The target was a thioredoxin-like fold domain-containing protein from Kaistella carnis, possibly one domain of it.

Target sequence: MSCKIILKNAAISALIFGSSWCSACPEELLQISGLYSKWKEQGVEVVFVSLDTDAEVFKNFVERFPFVSISDYKKWESSAVKNYHIFETPTIFFAG

Starting antibody Fv, with each chain numbered sequentially: VH: QVQLVESGGGVVQPGRSLRLSCASSGFTFSKGTIHWVRQPPGKGLEWVAFIHDLIDFSYYSDSVKGRFTISRDNSKNTVYLQMNSLRAEDTALYYCARASPSKKTGSYFEYWGQGTLVTVSS VL: EIVLTQSPSSLSASVQDRVTITCRASQVIDSSLAWFQQKPGKAPKLLIYAASNLQSGVPSRFRGSGSGTDFTLTISSLQPEDFATYYCQQNFDGQRTFGGGTKVDIK

Computed backbone of the complex, before any changes:
Amino acid sequence: MSCKIILKNAAISALIFGSSWCSACPEELLQISGLYSKWKEQGVEVVFVSLDTDAEVFKNFVERFPFVSISDYKKWESSAVKNYHIFETPTIFFAG
Amino acid sequence: QVQLVESGGGVVQPGRSLRLSCASSGFTFSKGTIHWVRQPPGKGLEWVAFIHDLIDFSYYSDSVKGRFTISRDNSKNTVYLQMNSLRAEDTALYYCARASPSKKTGSYFEYWGQGTLVTVSS
Amino acid sequence: EIVLTQSPSSLSASVQDRVTITCRASQVIDSSLAWFQQKPGKAPKLLIYAASNLQSGVPSRFRGSGSGTDFTLTISSLQPEDFATYYCQQNFDGQRTFGGGTKVDIK
């Protein structure tokens, strides 16, 4: 994974798609948690985009991870998943 | 080869408690989830709860939330379902099932035990 | 909560018939749907995952299709071992809802 910083510390986002019920997600999210402080120093902002639809479950799941986590609880299911062609979870995208 | 063996079922009166066990072998408690799925006699399947192998996170169906607790003991390769305040509608064959991280998109119940019967009657 | 409605609830068919079972979700669940087969006295067996992917070891006469809210399980040429009850199951959210089942009986 390579990042190009062209001007003025342009922010780069690592978008991680997953869910609390995804069996493979805890392992990858914990691995990224271990890399988070170094990635943040290098200008990479990490965002976990959750497919969870229950707010209490979502908050309980993400409280253990150091990066920003978001869930639309319903809206992300239609556009984000399809637009990024999510076939498996967890999946990571880089966005500028 | 993955094996799941449920135990602890029986006949109990309403309001009582019962603890089910799911003993497992053939996989490492690190990369999957264990679920309880129940089936009332002559009826369909109903998901009950799951627990992750790798983190201390559990999730419950609305029908059992607050009454049932899923837990695990990694030293015994065993997942438990503590069932409190049992009701007649909890009468079912209780399956233990495993969802493996090797599958694309979501988590699917690839492995099932044979079930343990819980009967709640006065 | 996401409700899955299977139809028909039961059907009778002959060996070599083409059988079609539907599952309708109460909201969009994209392709987060699985199909299971259950024979009397046995645990369910996974047939199809992610709406259309055939599980390893499952005969190719089984086919899943659909996305969004409308899903179909098709058995292209029914065999004697296919008489069973079939369930759809969603894993779009943590609740893992099952359909009510479709019993396929010999005619």

All structures and binding changes below were predicted by computer, not measured in the lab.

## Step 1: VL V28I

VL V28, in CDR-L1, had no stable contact with the target. V28I left predicted binding essentially unchanged, so the starting design remained the parent, the best design so far. The isoleucine made no stable contact either, so its extra carbon probably had nothing to cover. Elsewhere, the VL F92 backbone gained a hydrogen bond to target K75, while VL R96 lost one to the target W21 backbone.

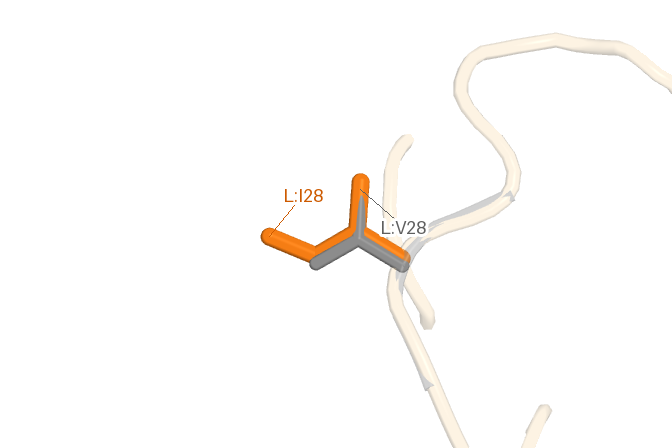
VL V28I, with the old binder overlaid on the new pose, the old side chain gray and the new one orange; target residues, blue in close-ups, are too distant to be drawn here. Each close-up shows one of several predicted models, with close polar atoms joined by dashes; the description keeps to bonds found in a majority of the models.

## Step 2: VL D93W

VL D93, in CDR-L3, only grazed target W21. With tryptophan in its place, predicted binding was much weaker, and the mutation was dropped. No reliable pose emerged. The bulky indole may not have fitted where the small aspartate sat, though this remained a guess.

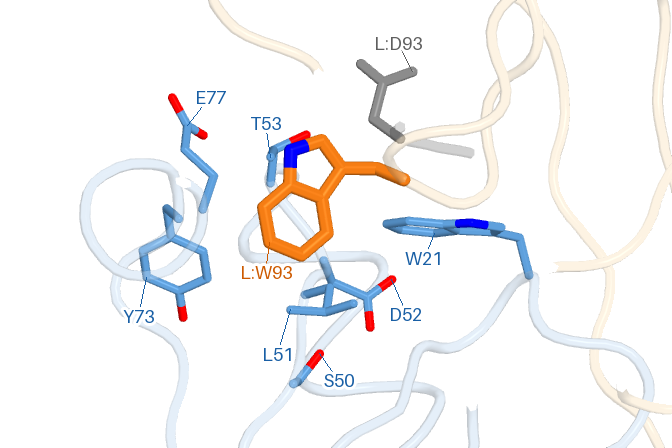
VL D93W overlaid on the parent's pose, near target W21, T53 and E77.

## Step 3: VH K31H and I55V

VH K31, in CDR-H1, lay against target E27 and formed a salt bridge with it. VH I55, in CDR-H2, packed against target P26, L30, F61 and R64. The predicted effect of K31H with I55V was strongly negative, and neither was kept.

The variant could not be placed with confidence. Histidine is shorter than lysine and mostly neutral, and valine offers less surface to a largely hydrophobic patch, so either could have been responsible.

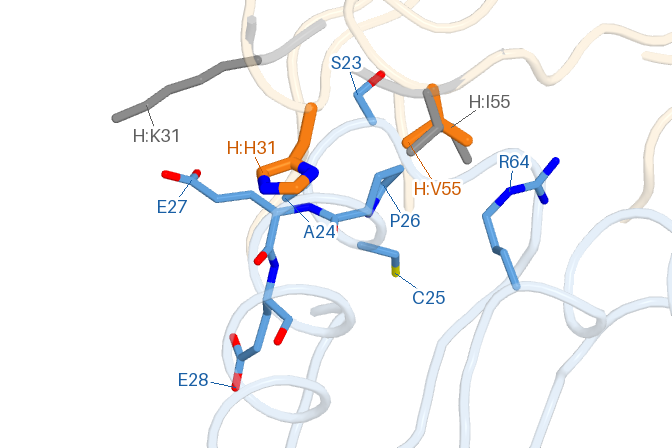
VH K31H and I55V overlaid on the parent's pose, near target P26, E27 and R64.

## Step 4: VH F57W

The ring of VH F57, in CDR-H2, rested against target S20, V57, N60 and F61. The F57W variant was predicted to bind far more weakly and was set aside. Its pose was uncertain. Tryptophan preserves aromatic character, so the site may have been sensitive to the ring's size and shape.

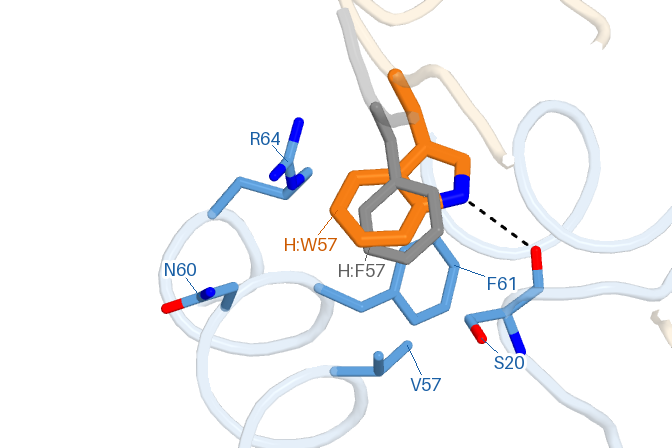
VH F57W with target S20, V57, N60, F61 and R64.

## Step 5: VL F92N and R96Q

F92N and R96Q both altered CDR-L3, where VL F92 brushed target W21 and VL R96 hydrogen-bonded to the backbone of that same residue. Predicted binding was stronger, and the double mutant became the parent.

Both new amides touched W21 only lightly, and the arginine's hydrogen bond was gone, so these contacts did not explain the gain. Small, neutral polar groups may have suited this loop better than a little-used ring and a positive charge, but the two mutations were not tested separately.

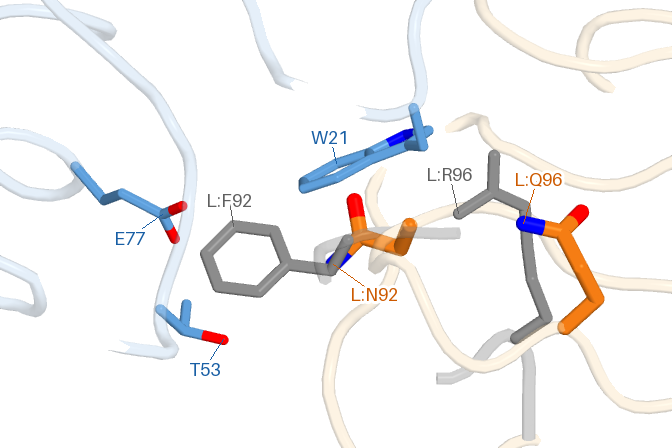
VL F92N and R96Q with target W21, T53 and E77.

## Step 6: VH K31Y and VL G94M

VH K31Y replaced the lysine paired with target E27, and VL G94M replaced a CDR-L3 glycine that skimmed target W21. Together they had a large negative predicted effect and were discarded.

There was no dependable pose to inspect. As in step 3, the lysine's charge had been removed, which suggested that the salt bridge mattered. However, replacing a flexible glycine with methionine could also have distorted CDR-L3.

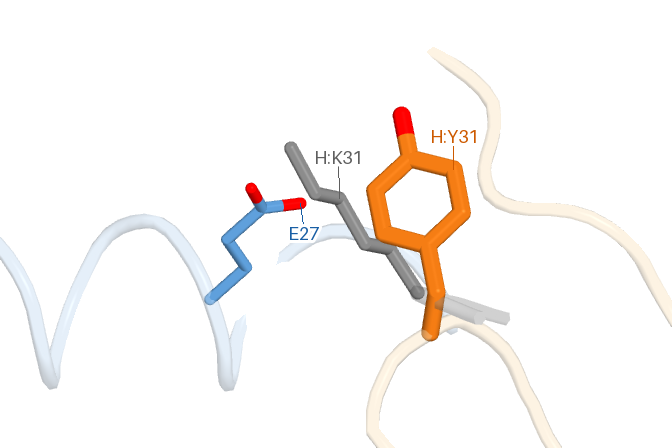
VH K31Y with target E27.

## Step 7: VH L54I and F57L

In the parent's CDR-H2, VH L54 leaned on target E27, and VH F57 covered target S20, V57, N60 and F61. L54I combined with F57L was predicted to bind more weakly, so the parent stayed.

VH I54 reached target P26 and L30 as well as E27, but VH L57 retained only S20 and F61. Hydrogen bonds from the VH D56 backbone to target R64 and from VH S107 to the target W21 backbone disappeared. VH H52 gained packing with target W21, and VH Y59 packed against and hydrogen-bonded to target S20. Leucine may have filled the phenylalanine's site poorly, although L54I could have contributed.

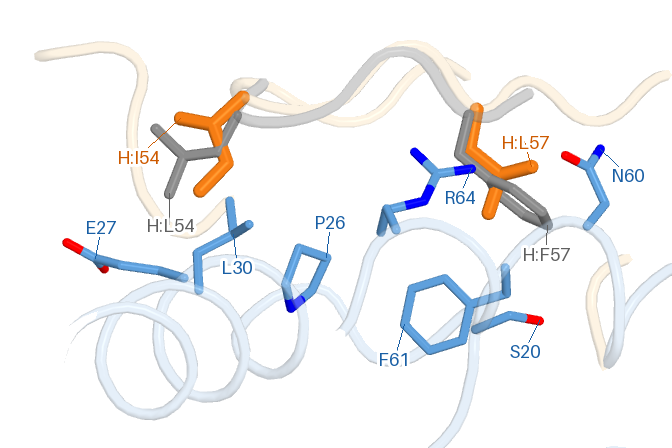
VH L54I and F57L with target S20, P26, E27, L30 and F61.

## Step 8: VH P101A

VH P101, in CDR-H3, sat against target A24. Mutating it to alanine had a neutral predicted effect, and the proline was retained. Alanine made the same contact, suggesting that a small nonpolar side chain was enough here, even without proline's rigidity.

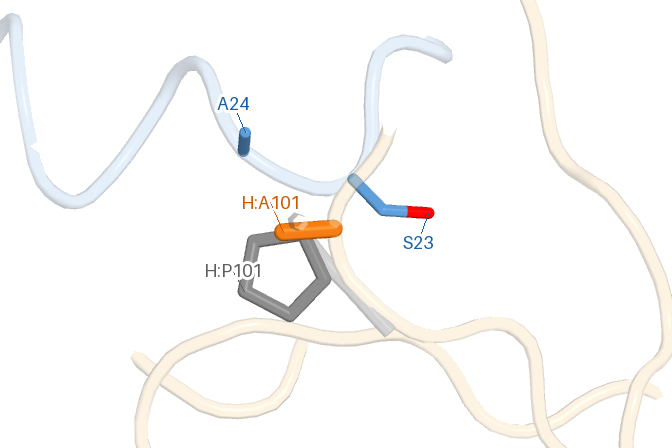
VH P101A with target S23 and A24.

## Step 9: VH G32Q

VH G32, in CDR-H1, made marginal contact with target S23. Predicted binding was about the same with G32Q, which was not carried forward. The glutamine found no lasting partner on the target, so the position appeared to tolerate a side chain without using it.

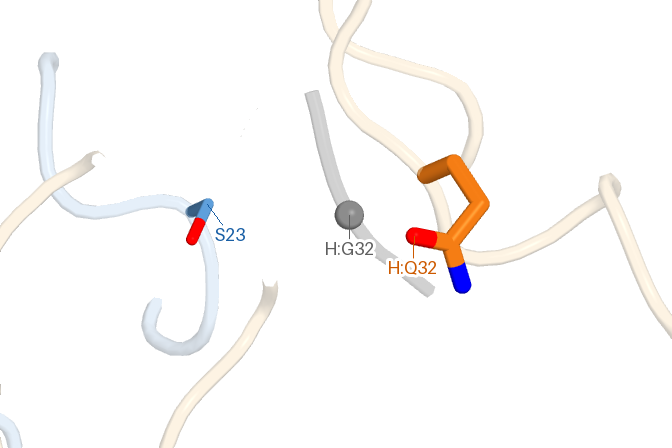
VH G32Q with target S23.

## Step 10: VH F57R

F57R put arginine in place of the VH phenylalanine that packed against target S20, V57, N60 and F61. Predicted binding became much weaker, and the parent was kept.

No trustworthy pose was obtained. A flexible, charged side chain probably made a poor partner for target V57 and F61, and it may have been repelled by nearby R64. Together with the tryptophan and leucine variants, this pointed to a need for both hydrophobicity and phenylalanine's shape.

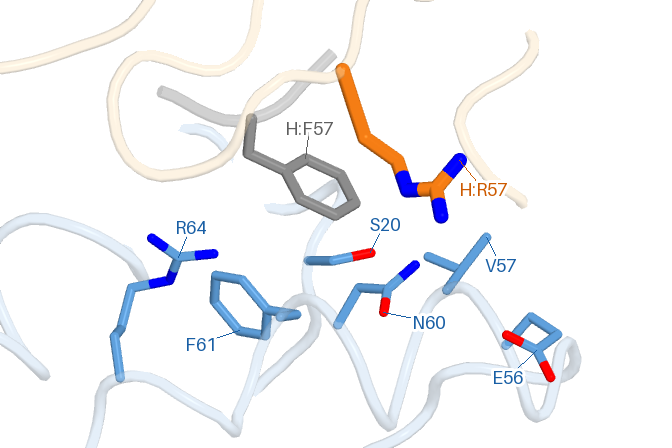
VH F57R with target S20, V57, N60, F61 and R64.

## Step 11: VL S32D

VL S32, in CDR-L1, had no consistent contact with the target. The S32D variant was predicted to bind more tightly and took over as the parent.

The aspartate itself only brushed target W76. However, VL N92, introduced in step 5, gained a hydrogen bond to target K75, while VH S107 lost its bond to the target W21 backbone. The added negative charge may have helped settle the VL loops beside the positive K75.

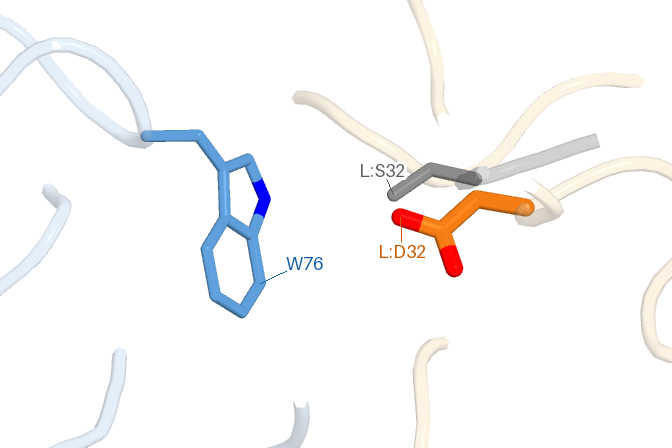
VL S32D with target W76.

## Step 12: VH T33S and Y59P

VH T33, in CDR-H1, packed against target S23, and VH Y59, in CDR-H2, against target V57. For T33S with Y59P, the predicted effect was negative, and both were left behind.

The serine hardly reached S23, and the proline had no stable contact. VH F50 lost its packing with target W21, VH L54 lost target P26, and the VH D56 backbone lost its hydrogen bond to target R64. New contacts from VL D32 and N92 to target K75, and from VL D93 to target T53, apparently did not compensate. Proline may have disturbed the strand supporting CDR-H2, but its effect was not isolated.

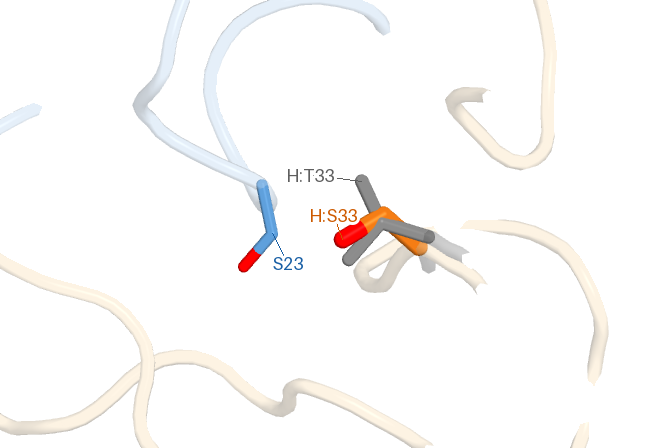
VH T33S with target S23.

## Step 13: VH A99D

VH A99, in CDR-H3, made no regular contact with the target. Changing it to aspartate gave stronger predicted binding, and A99D joined the parent.

The new side chain hydrogen-bonded to target S23, while VH T33 stopped packing against that residue. A carboxylate is a good acceptor for a serine hydroxyl, and this added bond was the likely source of the gain.

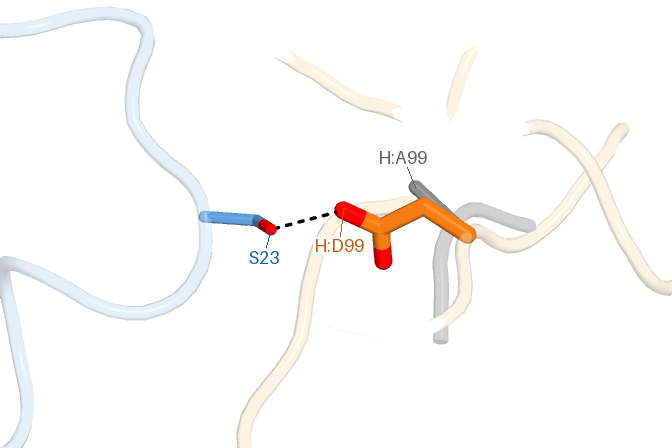
VH A99D with target S23.

## Step 14: VH L54W

VH L54 now lay against target P26 and E27, on a helix. L54W had a strongly negative predicted effect and was not adopted.

The tryptophan packed against target E27 and L30 but no longer P26. Elsewhere, VH T33 regained target S23 and VL N92 packed against target K75. The indole was probably too large to sit against the helix as leucine had.

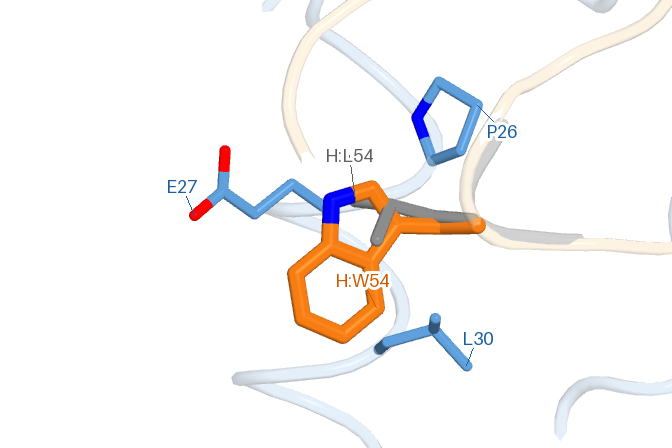
VH L54W with target P26, E27 and L30.

## Step 15: VH L54Y

L54Y placed tyrosine at the same VH position, where leucine contacted target P26 and E27. This variant was predicted to bind much more weakly, leaving the parent in place. Tyrosine packed against E27 alone. Both aromatics had lost P26, suggesting that a broad, flat ring fitted this spot less well than a compact aliphatic side chain.

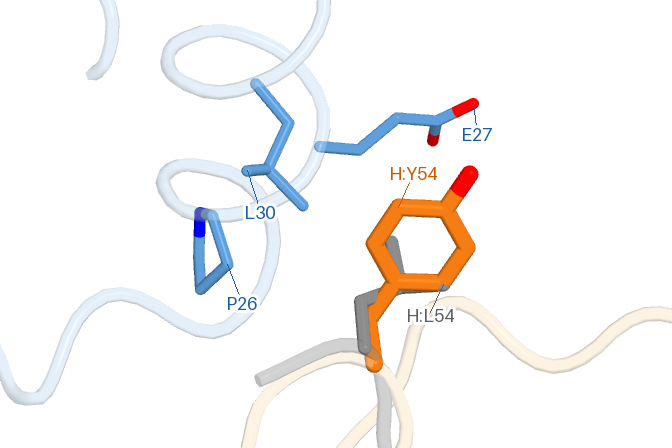
VH L54Y with target P26, E27 and L30.

## Step 16: VH L54N and VL D93L

L54N replaced the VH leucine on target P26 and E27. D93L replaced a VL aspartate that by now formed a salt bridge with target K75. Predicted binding was far weaker, and the pair was rejected.

VH N54 only grazed target P26, E27 and L30, while VL L93 packed against target T53 instead of pairing with K75. The VL N91 backbone lost a hydrogen bond to target W21, and VH F57 traded target V57 for R64. VL D32 took up a salt bridge with K75, and VL D30 packed against target W76. The loss could have come from poorer packing at VH 54, the missing charge at VL 93, or both.

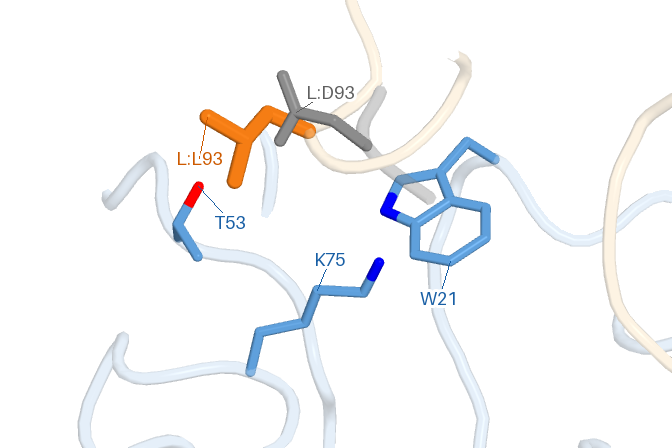
VL D93L with target W21, T53 and K75.

## Step 17: VH Y59E and VL D30R

VH Y59 packed against target V57, while VL D30, in CDR-L1, made only slight contact with target W76. The predicted effect of Y59E with D30R was positive, and both were kept.

The glutamate merely brushed target S20 and V57. The arginine packed against W76 and hydrogen-bonded to the backbone of target F87. Arginine is long enough to lie along an indole ring and donate a hydrogen bond to a carbonyl, which made it a plausible contributor, although neither mutation was tested alone.

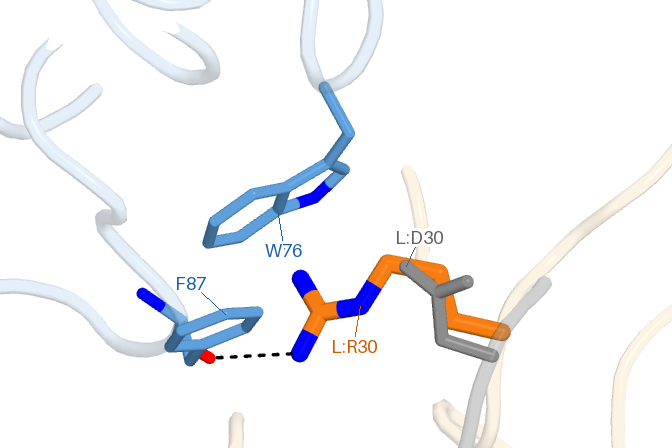
VL D30R with target W76 and F87.

## The final design

The step 17 design was the best overall and was predicted to bind much more tightly than the start, with a confidently modelled interface. It carried VH Y59E and A99D, and VL D30R, S32D, F92N and R96Q.

Final sequence: VH: QVQLVESGGGVVQPGRSLRLSCASSGFTFSKGTIHWVRQPPGKGLEWVAFIHDLIDFSEYSDSVKGRFTISRDNSKNTVYLQMNSLRAEDTALYYCARDSPSKKTGSYFEYWGQGTLVTVSS VL: EIVLTQSPSSLSASVQDRVTITCRASQVIRSDLAWFQQKPGKAPKLLIYAASNLQSGVPSRFRGSGSGTDFTLTISSLQPEDFATYYCQQNNDGQQTFGGGTKVDIK

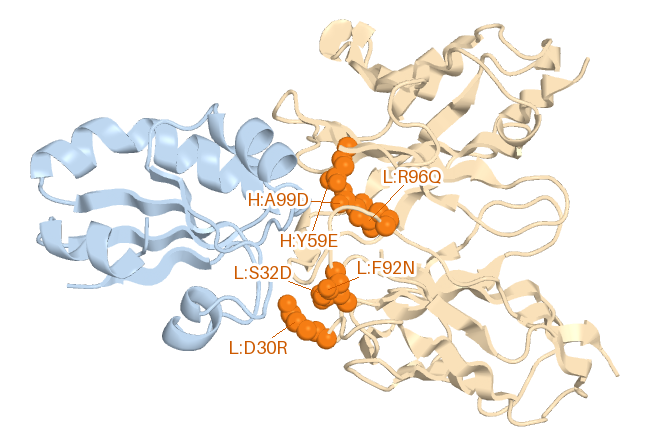
The final complex, with the target pale blue, the binder pale orange and the side chains that differ from the start as orange spheres.

## What the predictions favored

The predictions favored a closely fitted, hydrophobic CDR-H2 against the target's helices. VH F57 covered target S20, N60 and F61, VH I55 covered P26, L30, F61 and R64, and VH L54 lay against E27. A positive side chain at VH 31 paired with target E27, though it and I55 were only changed alongside other mutations.

Around the target's loops, the predictions favored well-placed polar groups. These were a carboxylate at VH 99 for S23, an amide at VL 92 and an aspartate at VL 93 for K75, another aspartate nearby at VL 32, and probably arginine at VL 30 for W76 and the F87 backbone. VH F50 and the VL N91 backbone held target W21, while VH H52 and the VH D56 backbone hydrogen-bonded to the target S20 backbone and R64, respectively. A small nonpolar residue sufficed at VH 101.

The clearest things to avoid were aromatics at VH 54, tryptophan or arginine at VH 57, and tryptophan at VL 93, each of which sharply weakened predicted binding on its own.